Nanobody designs against a Halomonas elongata carboxypeptidase regulatory-like domain-containing protein

Target sequence: MPRQVDFPEAEYAALEKTGNAALSGRLTLDTASGTVVGGGETISVAPVTTYSAEAAEQALAGRAVERADPRARAYTHTTRTDGNGYFMLRGLPSGNFYVSGSLVDPTSGQRRVIIHEVGLRDGQHREIQLNR

Starting nanobody, numbered sequentially like the target: QVQLQESGGGLVQPGGSLRLSCSASGSDVIFGLMGWYRQALGKQRELVANISSDGITNYIDSVKGRFTISRDNAKNMVYLQMNSLKPEDTAVYFCNALVRSSSSTVSFPPYWGQGTQVTVSS

Predicted starting complex, target first:
């Protein structure tokens, strides 16, 4: 889907790209047949902005979203979950973030997107359950 | 059904202070990231400051140390305390918020207030 929100240069200029905060957690999905672990999946951490909010909403609605402007991608941190669904990201700035991942729901065969909003203070290590 | 209403703008001398308020209302919604933007005559709207529901703040460099953003989640209010005002702070100030339903983990779309004029002149 084409993006309806143009890249907001001033909004991103107010953000730091890196810092001393860290985020860890586990990617899972609750299904009718039990909890599914998201091993080997990509975790994305992007700042909450008017630009990223459109993409997040479209992704949760199950729509393909056009690749982000390279300038926005420069603020996005990624990692992968291990075989048990655990992930760790260091070097994060303080701020509010969309933390996202996806995994296949075995009951429907469909890939489900999971996104949480997470706040980080400078130097904070926060542990979350990234689930749906 | 979501509404944002700014107040507290006005005319002030350089070096003076103003406190802007934004009242957010809506049924069955949760307000996420809230902030203040400003638009000077003939210019594009720019971020001034924002604050997450957890109280994490960001400011543009030109206002750091002079402006303080805060919020009251119980009243759905966000405030901008503006000290040491300069003529270049003259603009219409807009409140904005990302909004989600109680059943969503992601806030969208951004809602905007109507704006309040701040004028700094001698």
């Amino acid at each position: 889907m084409p993006r309806q929100v143009d890249f907001p240069e001033a909004e991103y200029a107010a953000l730091e790209k890196t810092g001393n905060a860290a985020l860890s957690g586990r990617l899972t999905l609750d299904t009718a047949s039990g909890t599914v672990v998201g091993g080997g999946e990509t975790i994305s951490v992007a700042p909450v902005t008017t630009y990223s909010a459109e993409a997040a909403e479209q992704a949760l609605a199950g729509r393909a979203v056009e690749r982000a402007d390279p300038r926005a991608r420069a603020y996005t941190h990624t990692t992968r979950t291990d075989g048990n669904g655990y992930f760790m990201l260091r070097g994060l700035p303080s701020g509010n973030f969309y933390v996202s991942g996806s995994l296949v729901d075995p009951t429907s065969g469909q890939r489900r997107v999971i996104i949480h909003e997470v706040g980080l203070r400078d130097g904070q290590h926060r542990e979350i359950q990234l689930n749906r | 059904q979501v509404q944002l209403q700014e107040s507290g703008g006005g005319l002030v001398q350089p070096g003076g202070s103003l406190r802007l308020s934004c009242s957010a209302s809506g049924s069955d919604v949760i307000f996420g990231l809230m902030g203040w933007y400003r638009q000077a005559l003939g210019k594009q709207r720019e971020l001034v400051a924002n604050i997450s529901s957890d109280g994490i703040t960001n400011y543009i460099d030109s206002v750091k140390g002079r402006f303080t953003i805060s919020r009251d989640n119980a009243k759905n209010m966000v405030y901008l305390q503006m000290n040491s005002l300069k003529p270049e702070d003259t603009a219409v100030y807009f409140c904005n918020a990302l909004v989600r339903s109680s059943s969503s983990t992601v806030s969208f779309p951004p809602y905007w207030g109507q704006g309040t004029q701040v004028t700094v002149s001698s």

Every structure and binding outcome described here was predicted by computation, not measured.

1. The first design, R100->S/P109->L in the binder's CDR3, was predicted to bind far more tightly than the starting nanobody. R100 had only grazed target E117, and serine made no lasting contact. Proline had barely reached target E57, whereas leucine packed against that helix residue. Elsewhere, binder F108 gained packing on target L60, while binder I56 lost target G119 and binder P110 lost target T50. A closer fit of CDR3 to the helix may explain the gain, though neither swap was tested alone. This became the working design.

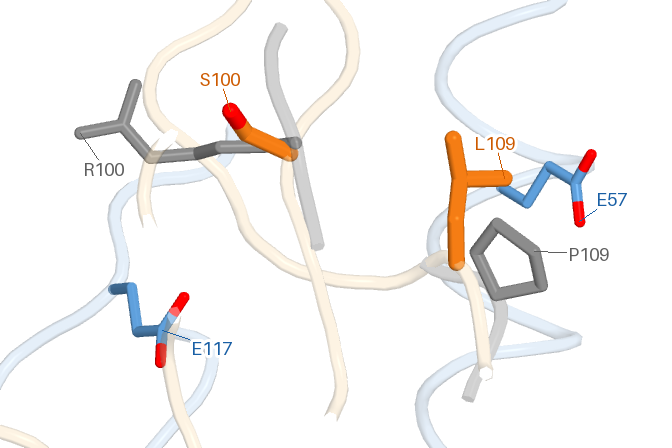
R100->S/P109->L beside target E57 and E117, with old side chains in gray, new ones in orange and target residues in blue. Each close-up shows one of several predicted models, with close polar atoms joined by dashes; the text goes by what most predictions agree on, which may be fewer bonds.

2. With S52->T/L98->V, predicted affinity fell sharply from that of the working design. In the binder's CDR2, S52 had packed on target N96, and in CDR3, L98 had packed on target A53. The variant had no reliable pose, so its contacts were unknown. Both new residues branch next to the backbone and valine is shorter than leucine, so crowding or lost reach could have been responsible.

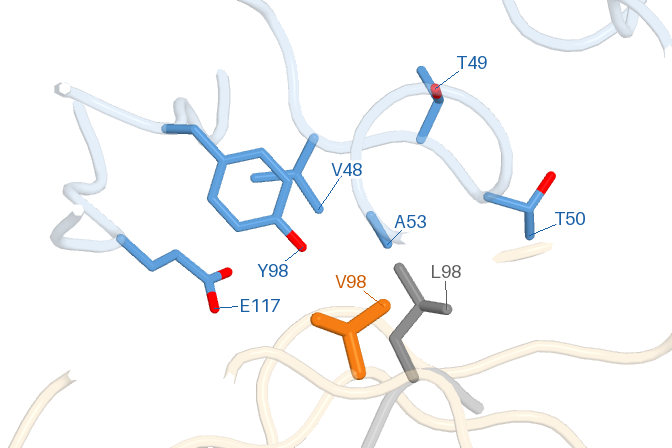
L98->V with target V48, T49, T50, A53, Y98 and E117.

3. S52->K/T105->Y was computed to be highly unfavorable. It put a long, charged lysine where the binder's small serine had met target N96, and an aromatic ring where CDR3 had just brushed target E117. The model could not place this binder with confidence. Either residue may have been too bulky, and the pair was dropped.

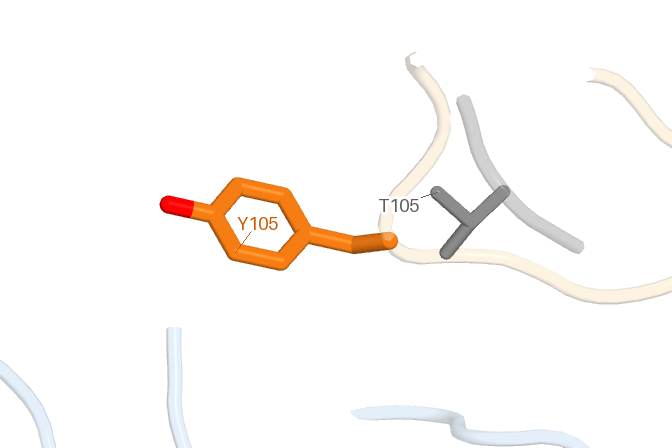
T105->Y, with no target residue near enough to be drawn.

4. On its own, L98->I was predicted to destabilize the complex greatly. The binder's leucine had rested on target A53, and with isoleucine no dependable pose emerged. The two side chains are the same size and similarly hydrophobic but branch at different points. That suggested shape mattered against this small helix residue, and it offered a possible explanation for design 2 as well.

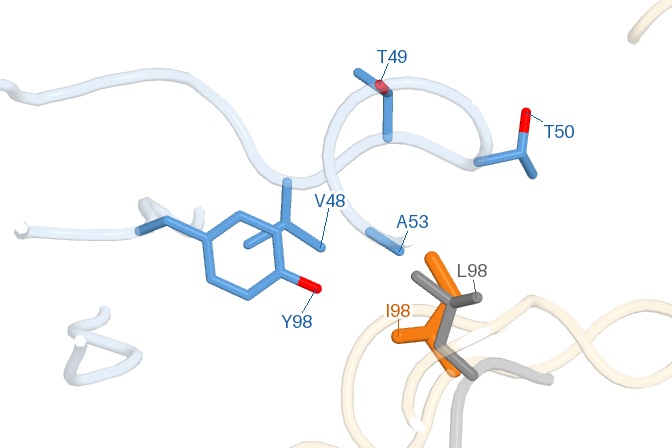
L98->I with target V48, T49, T50, A53 and Y98.

5. The CDR2 pair S52->Q/D54->N was predicted to bind much more weakly. Binder S52 had sat against target N96, while binder D54 had lightly touched target G119 and R126. The variant's placement was uncertain. Glutamine may have needed more room than serine, or asparagine may have given up a useful attraction to the positive R126, but the two effects could not be separated.

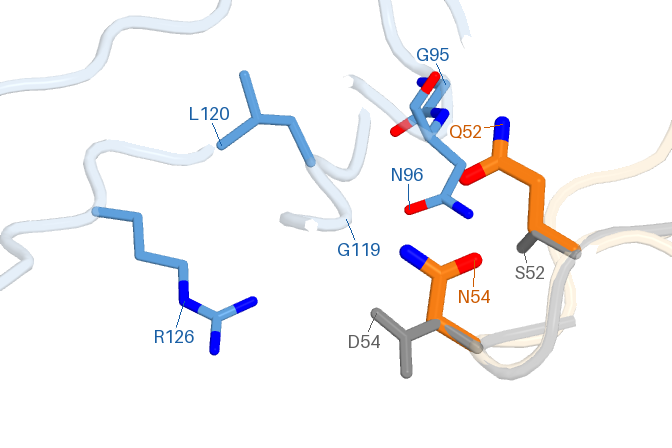
S52->Q/D54->N overlaid on the working design's pose, near target G95, N96, G119, L120 and R126.

6. Predicted affinity dropped steeply with S101->L. This CDR3 serine had made no persistent contact with the target, and the leucine variant could not be docked convincingly, so contacts did not explain the result. One possibility was that a small polar residue helped the loop adopt its binding shape. The working design kept S101.

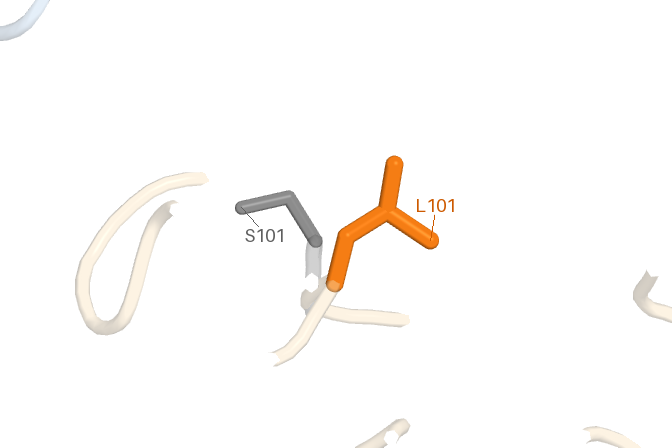
S101->L overlaid on the working design's pose, with no target residue close enough to show.

7. D54->Q was predicted to weaken binding by a wide margin. The binder's aspartate had made only glancing contact with target G119 and R126, and glutamine left the model without a trustworthy pose. Like the asparagine in design 5, glutamine is neutral. Charge attraction can act without close packing, so the negative charge near R126 may have mattered more than the slight contact implied.

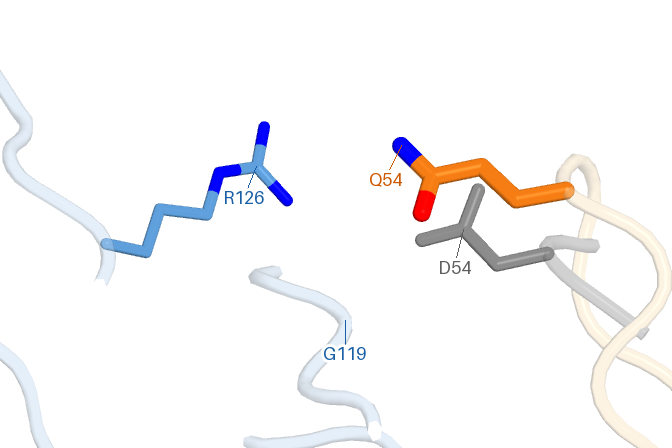
D54->Q with target G119 and R126.

8. The computed effect of S52->D/F108->L was strongly unfavorable. In CDR3, the ring of F108 had spanned target A53, E57 and L60 along one face of the helix, while binder S52 had packed on target N96. No reliable complex was found for the variant. Leucine might have covered less of the helix, and aspartate added charge at a packing contact. Serine 52 stayed in the working design, although it had only ever been changed alongside another residue.

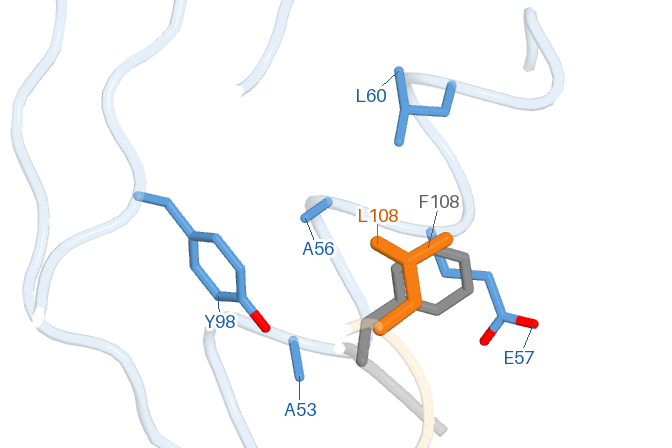
F108->L with target A53, A56, E57, L60 and Y98.

9. S107->F was predicted to bind far more weakly. This CDR3 serine had hydrogen-bonded through its backbone to the target strand residues Y98 and E117, and through its side chain to E117. The variant's pose was unresolved. Phenylalanine has no hydroxyl to offer the glutamate, and its bulk may also have kept the backbone from approaching the strands.

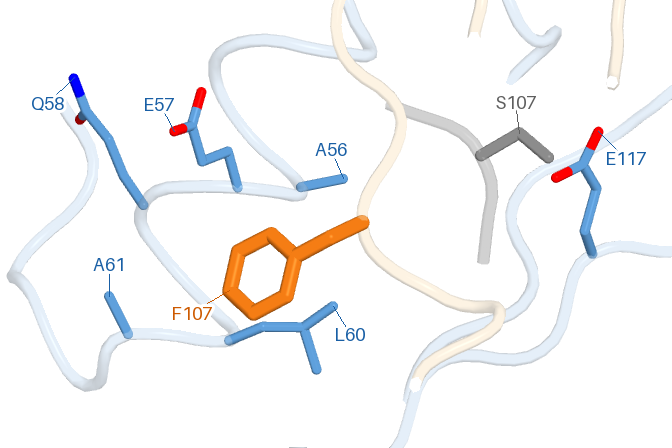
S107->F overlaid on the working design's pose, near target A56, E57, Q58, L60, A61 and E117.

10. A large decrease in predicted affinity followed S107->R/L109->F. These swaps replaced the binder serine bonded to target Y98 and E117 and the leucine packed on target E57, and the resulting complex could not be modelled confidently. Arginine can pair with glutamate, but like the phenylalanine in design 9 it is much larger than serine. Both results fit a need for a small residue at 107, though the swap at 109 may have contributed here.

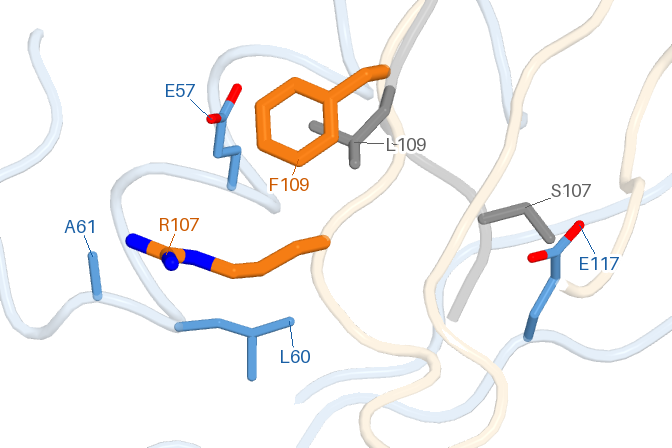
S107->R/L109->F overlaid on the working design's pose, near target E57, L60, A61 and E117.

11. N96->H/V106->P, both in the binder's CDR3, was predicted to destabilize the complex severely. The binder's N96 had hardly touched target T50, but V106 had packed against target L60, Y98 and I115, a largely hydrophobic patch shared by helix and strands. The variant gave no credible pose. Proline restricts the backbone and could have disturbed both this packing and the hydrogen bonds of neighboring S107, although an effect of the histidine could not be excluded.

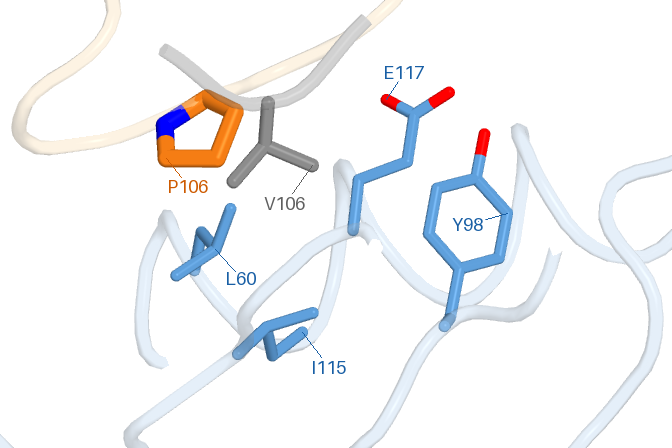
V106->P overlaid on the working design's pose, near target L60, Y98, I115 and E117.

12. For D54->K/Y59->W in CDR2, predicted affinity was much lower. Both binder residues had been marginal contacts, D54 with target G119 and R126, and Y59 with target A14. The new binding arrangement was uncertain. Lysine would bring a positive charge toward R126, in keeping with the idea that position 54 favored an acid, but the larger tryptophan was a possible cause too.

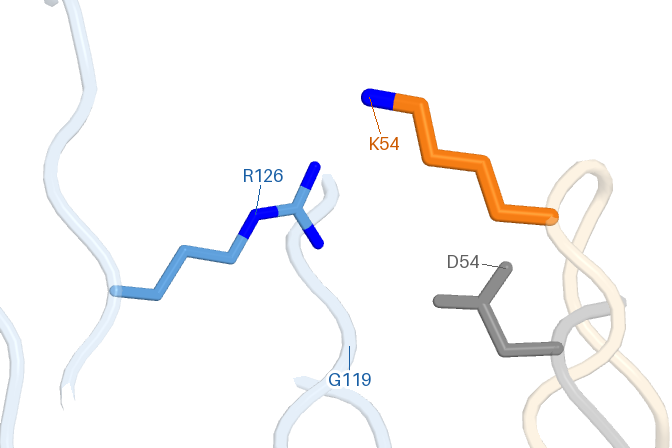
D54->K with target G119 and R126.

13. L98->A/F108->I was computed to be very unfavorable. This time a pose was available, and it had shifted. Binder residue 98 lost target A53 and only skimmed target E117, while I108 kept target L60 but lost A53 and E57. Binder V106 came away from target Y98 and I115, and binder S107 lost its backbone bond to Y98. New packing, of binder L33 on target N96 and binder I56 on target G119 and L120, did not compensate. The smaller side chains seemed to have loosened CDR3's hold on the helix, letting the nanobody slide.

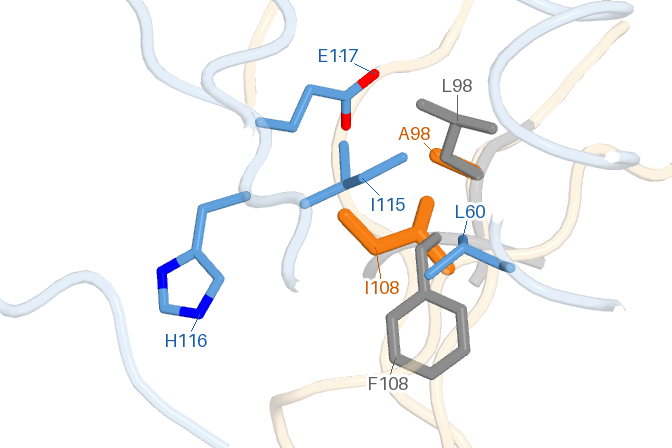
L98->A/F108->I with target L60, I115, H116 and E117, the earlier binder overlaid on the new pose.

14. The single swap F108->R was predicted to stabilize the complex substantially. Arginine kept the packing that phenylalanine had made on target A53, E57 and L60, extended it to A56 and formed a salt bridge with E57. Its long carbon chain can lie along a hydrophobic surface while its charged tip meets an acid, which probably suited this mixed helix face. The leucine and isoleucine tried earlier offered neither that reach nor that charge. This became the working design.

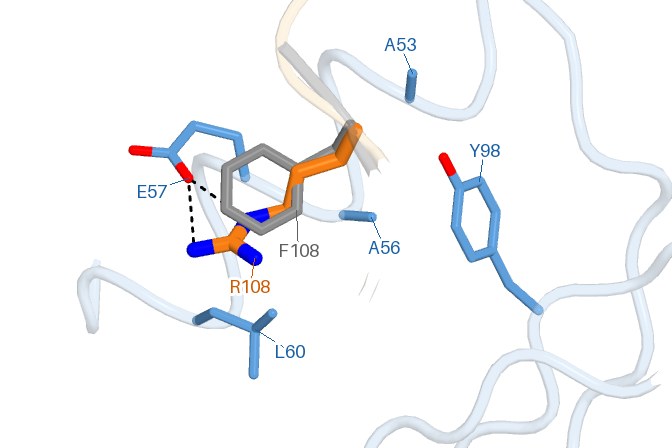
F108->R with target A53, A56, E57, L60 and Y98.

15. Against the new working design, Y59->E/L98->K was predicted to bind far more weakly. Binder Y59 had only brushed target A14, whereas binder L98 had packed on target A53, and the variant had no well-defined pose. Lysine may have placed a charge at a nonpolar contact, though the glutamate's share was unknown. Every design that replaced L98 had fared much worse, consistent with a preference for leucine's particular shape.

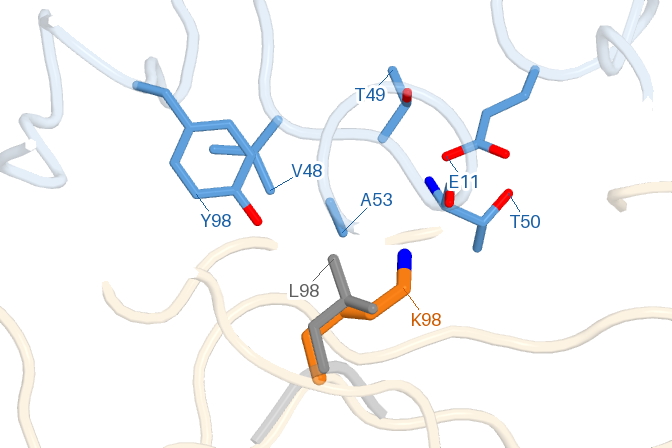
L98->K overlaid on the working design's pose, near target E11, V48, T49, T50, A53 and Y98.

The best design overall was design 14, carrying R100->S/P109->L/F108->R. It had a confidently modelled interface and was predicted to bind far more tightly than the starting nanobody.

Final sequence: QVQLQESGGGLVQPGGSLRLSCSASGSDVIFGLMGWYRQALGKQRELVANISSDGITNYIDSVKGRFTISRDNAKNMVYLQMNSLKPEDTAVYFCNALVSSSSSTVSRLPYWGQGTQVTVSS

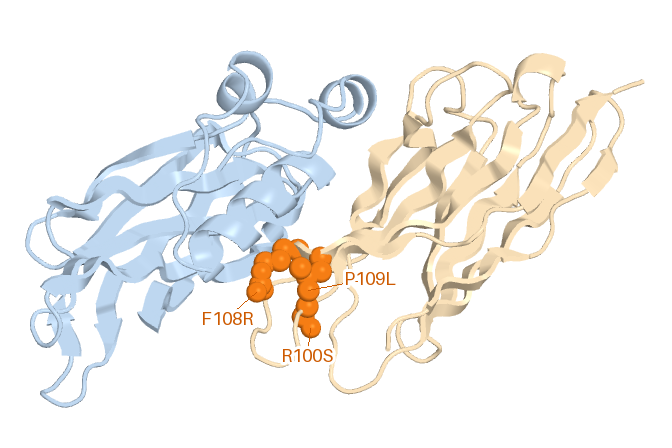
The whole final complex, with the target in pale blue, the binder in pale orange and side chains that differ from the start as orange spheres.

Against this target, the predictions favored a CDR3 that gripped the helix from A53 to L60 and the strands beside it. On the binder, that meant leucine at 98 against target A53, a compact hydrophobic valine at 106 against L60, Y98 and I115, and a small hydrogen-bonding serine at 107 for Y98 and E117. Position 108 did best with a long, positive arginine that covered the helix and paired with E57. Leucine at 109, introduced together with S100, also packed on E57.

Around that core, the favored model kept binder S52 on target N96, I56 on G95 and an acidic D54, whose backbone bonded to target R121. Binder L33 packed on target V48, while in the framework Y37 hydrogen-bonded to target E11 and L47 packed on A10 and E11. Positions 33, 37, 47 and 56 were never varied, so their preferences remained unknown.

Single swaps argued against reshaping L98, putting bulk at 107, removing the charge at 54 or placing leucine at 101, even though S101 made no steady contact. With less certainty, paired swaps argued against larger residues at 52, proline at 106 and shorter aliphatic side chains at 108.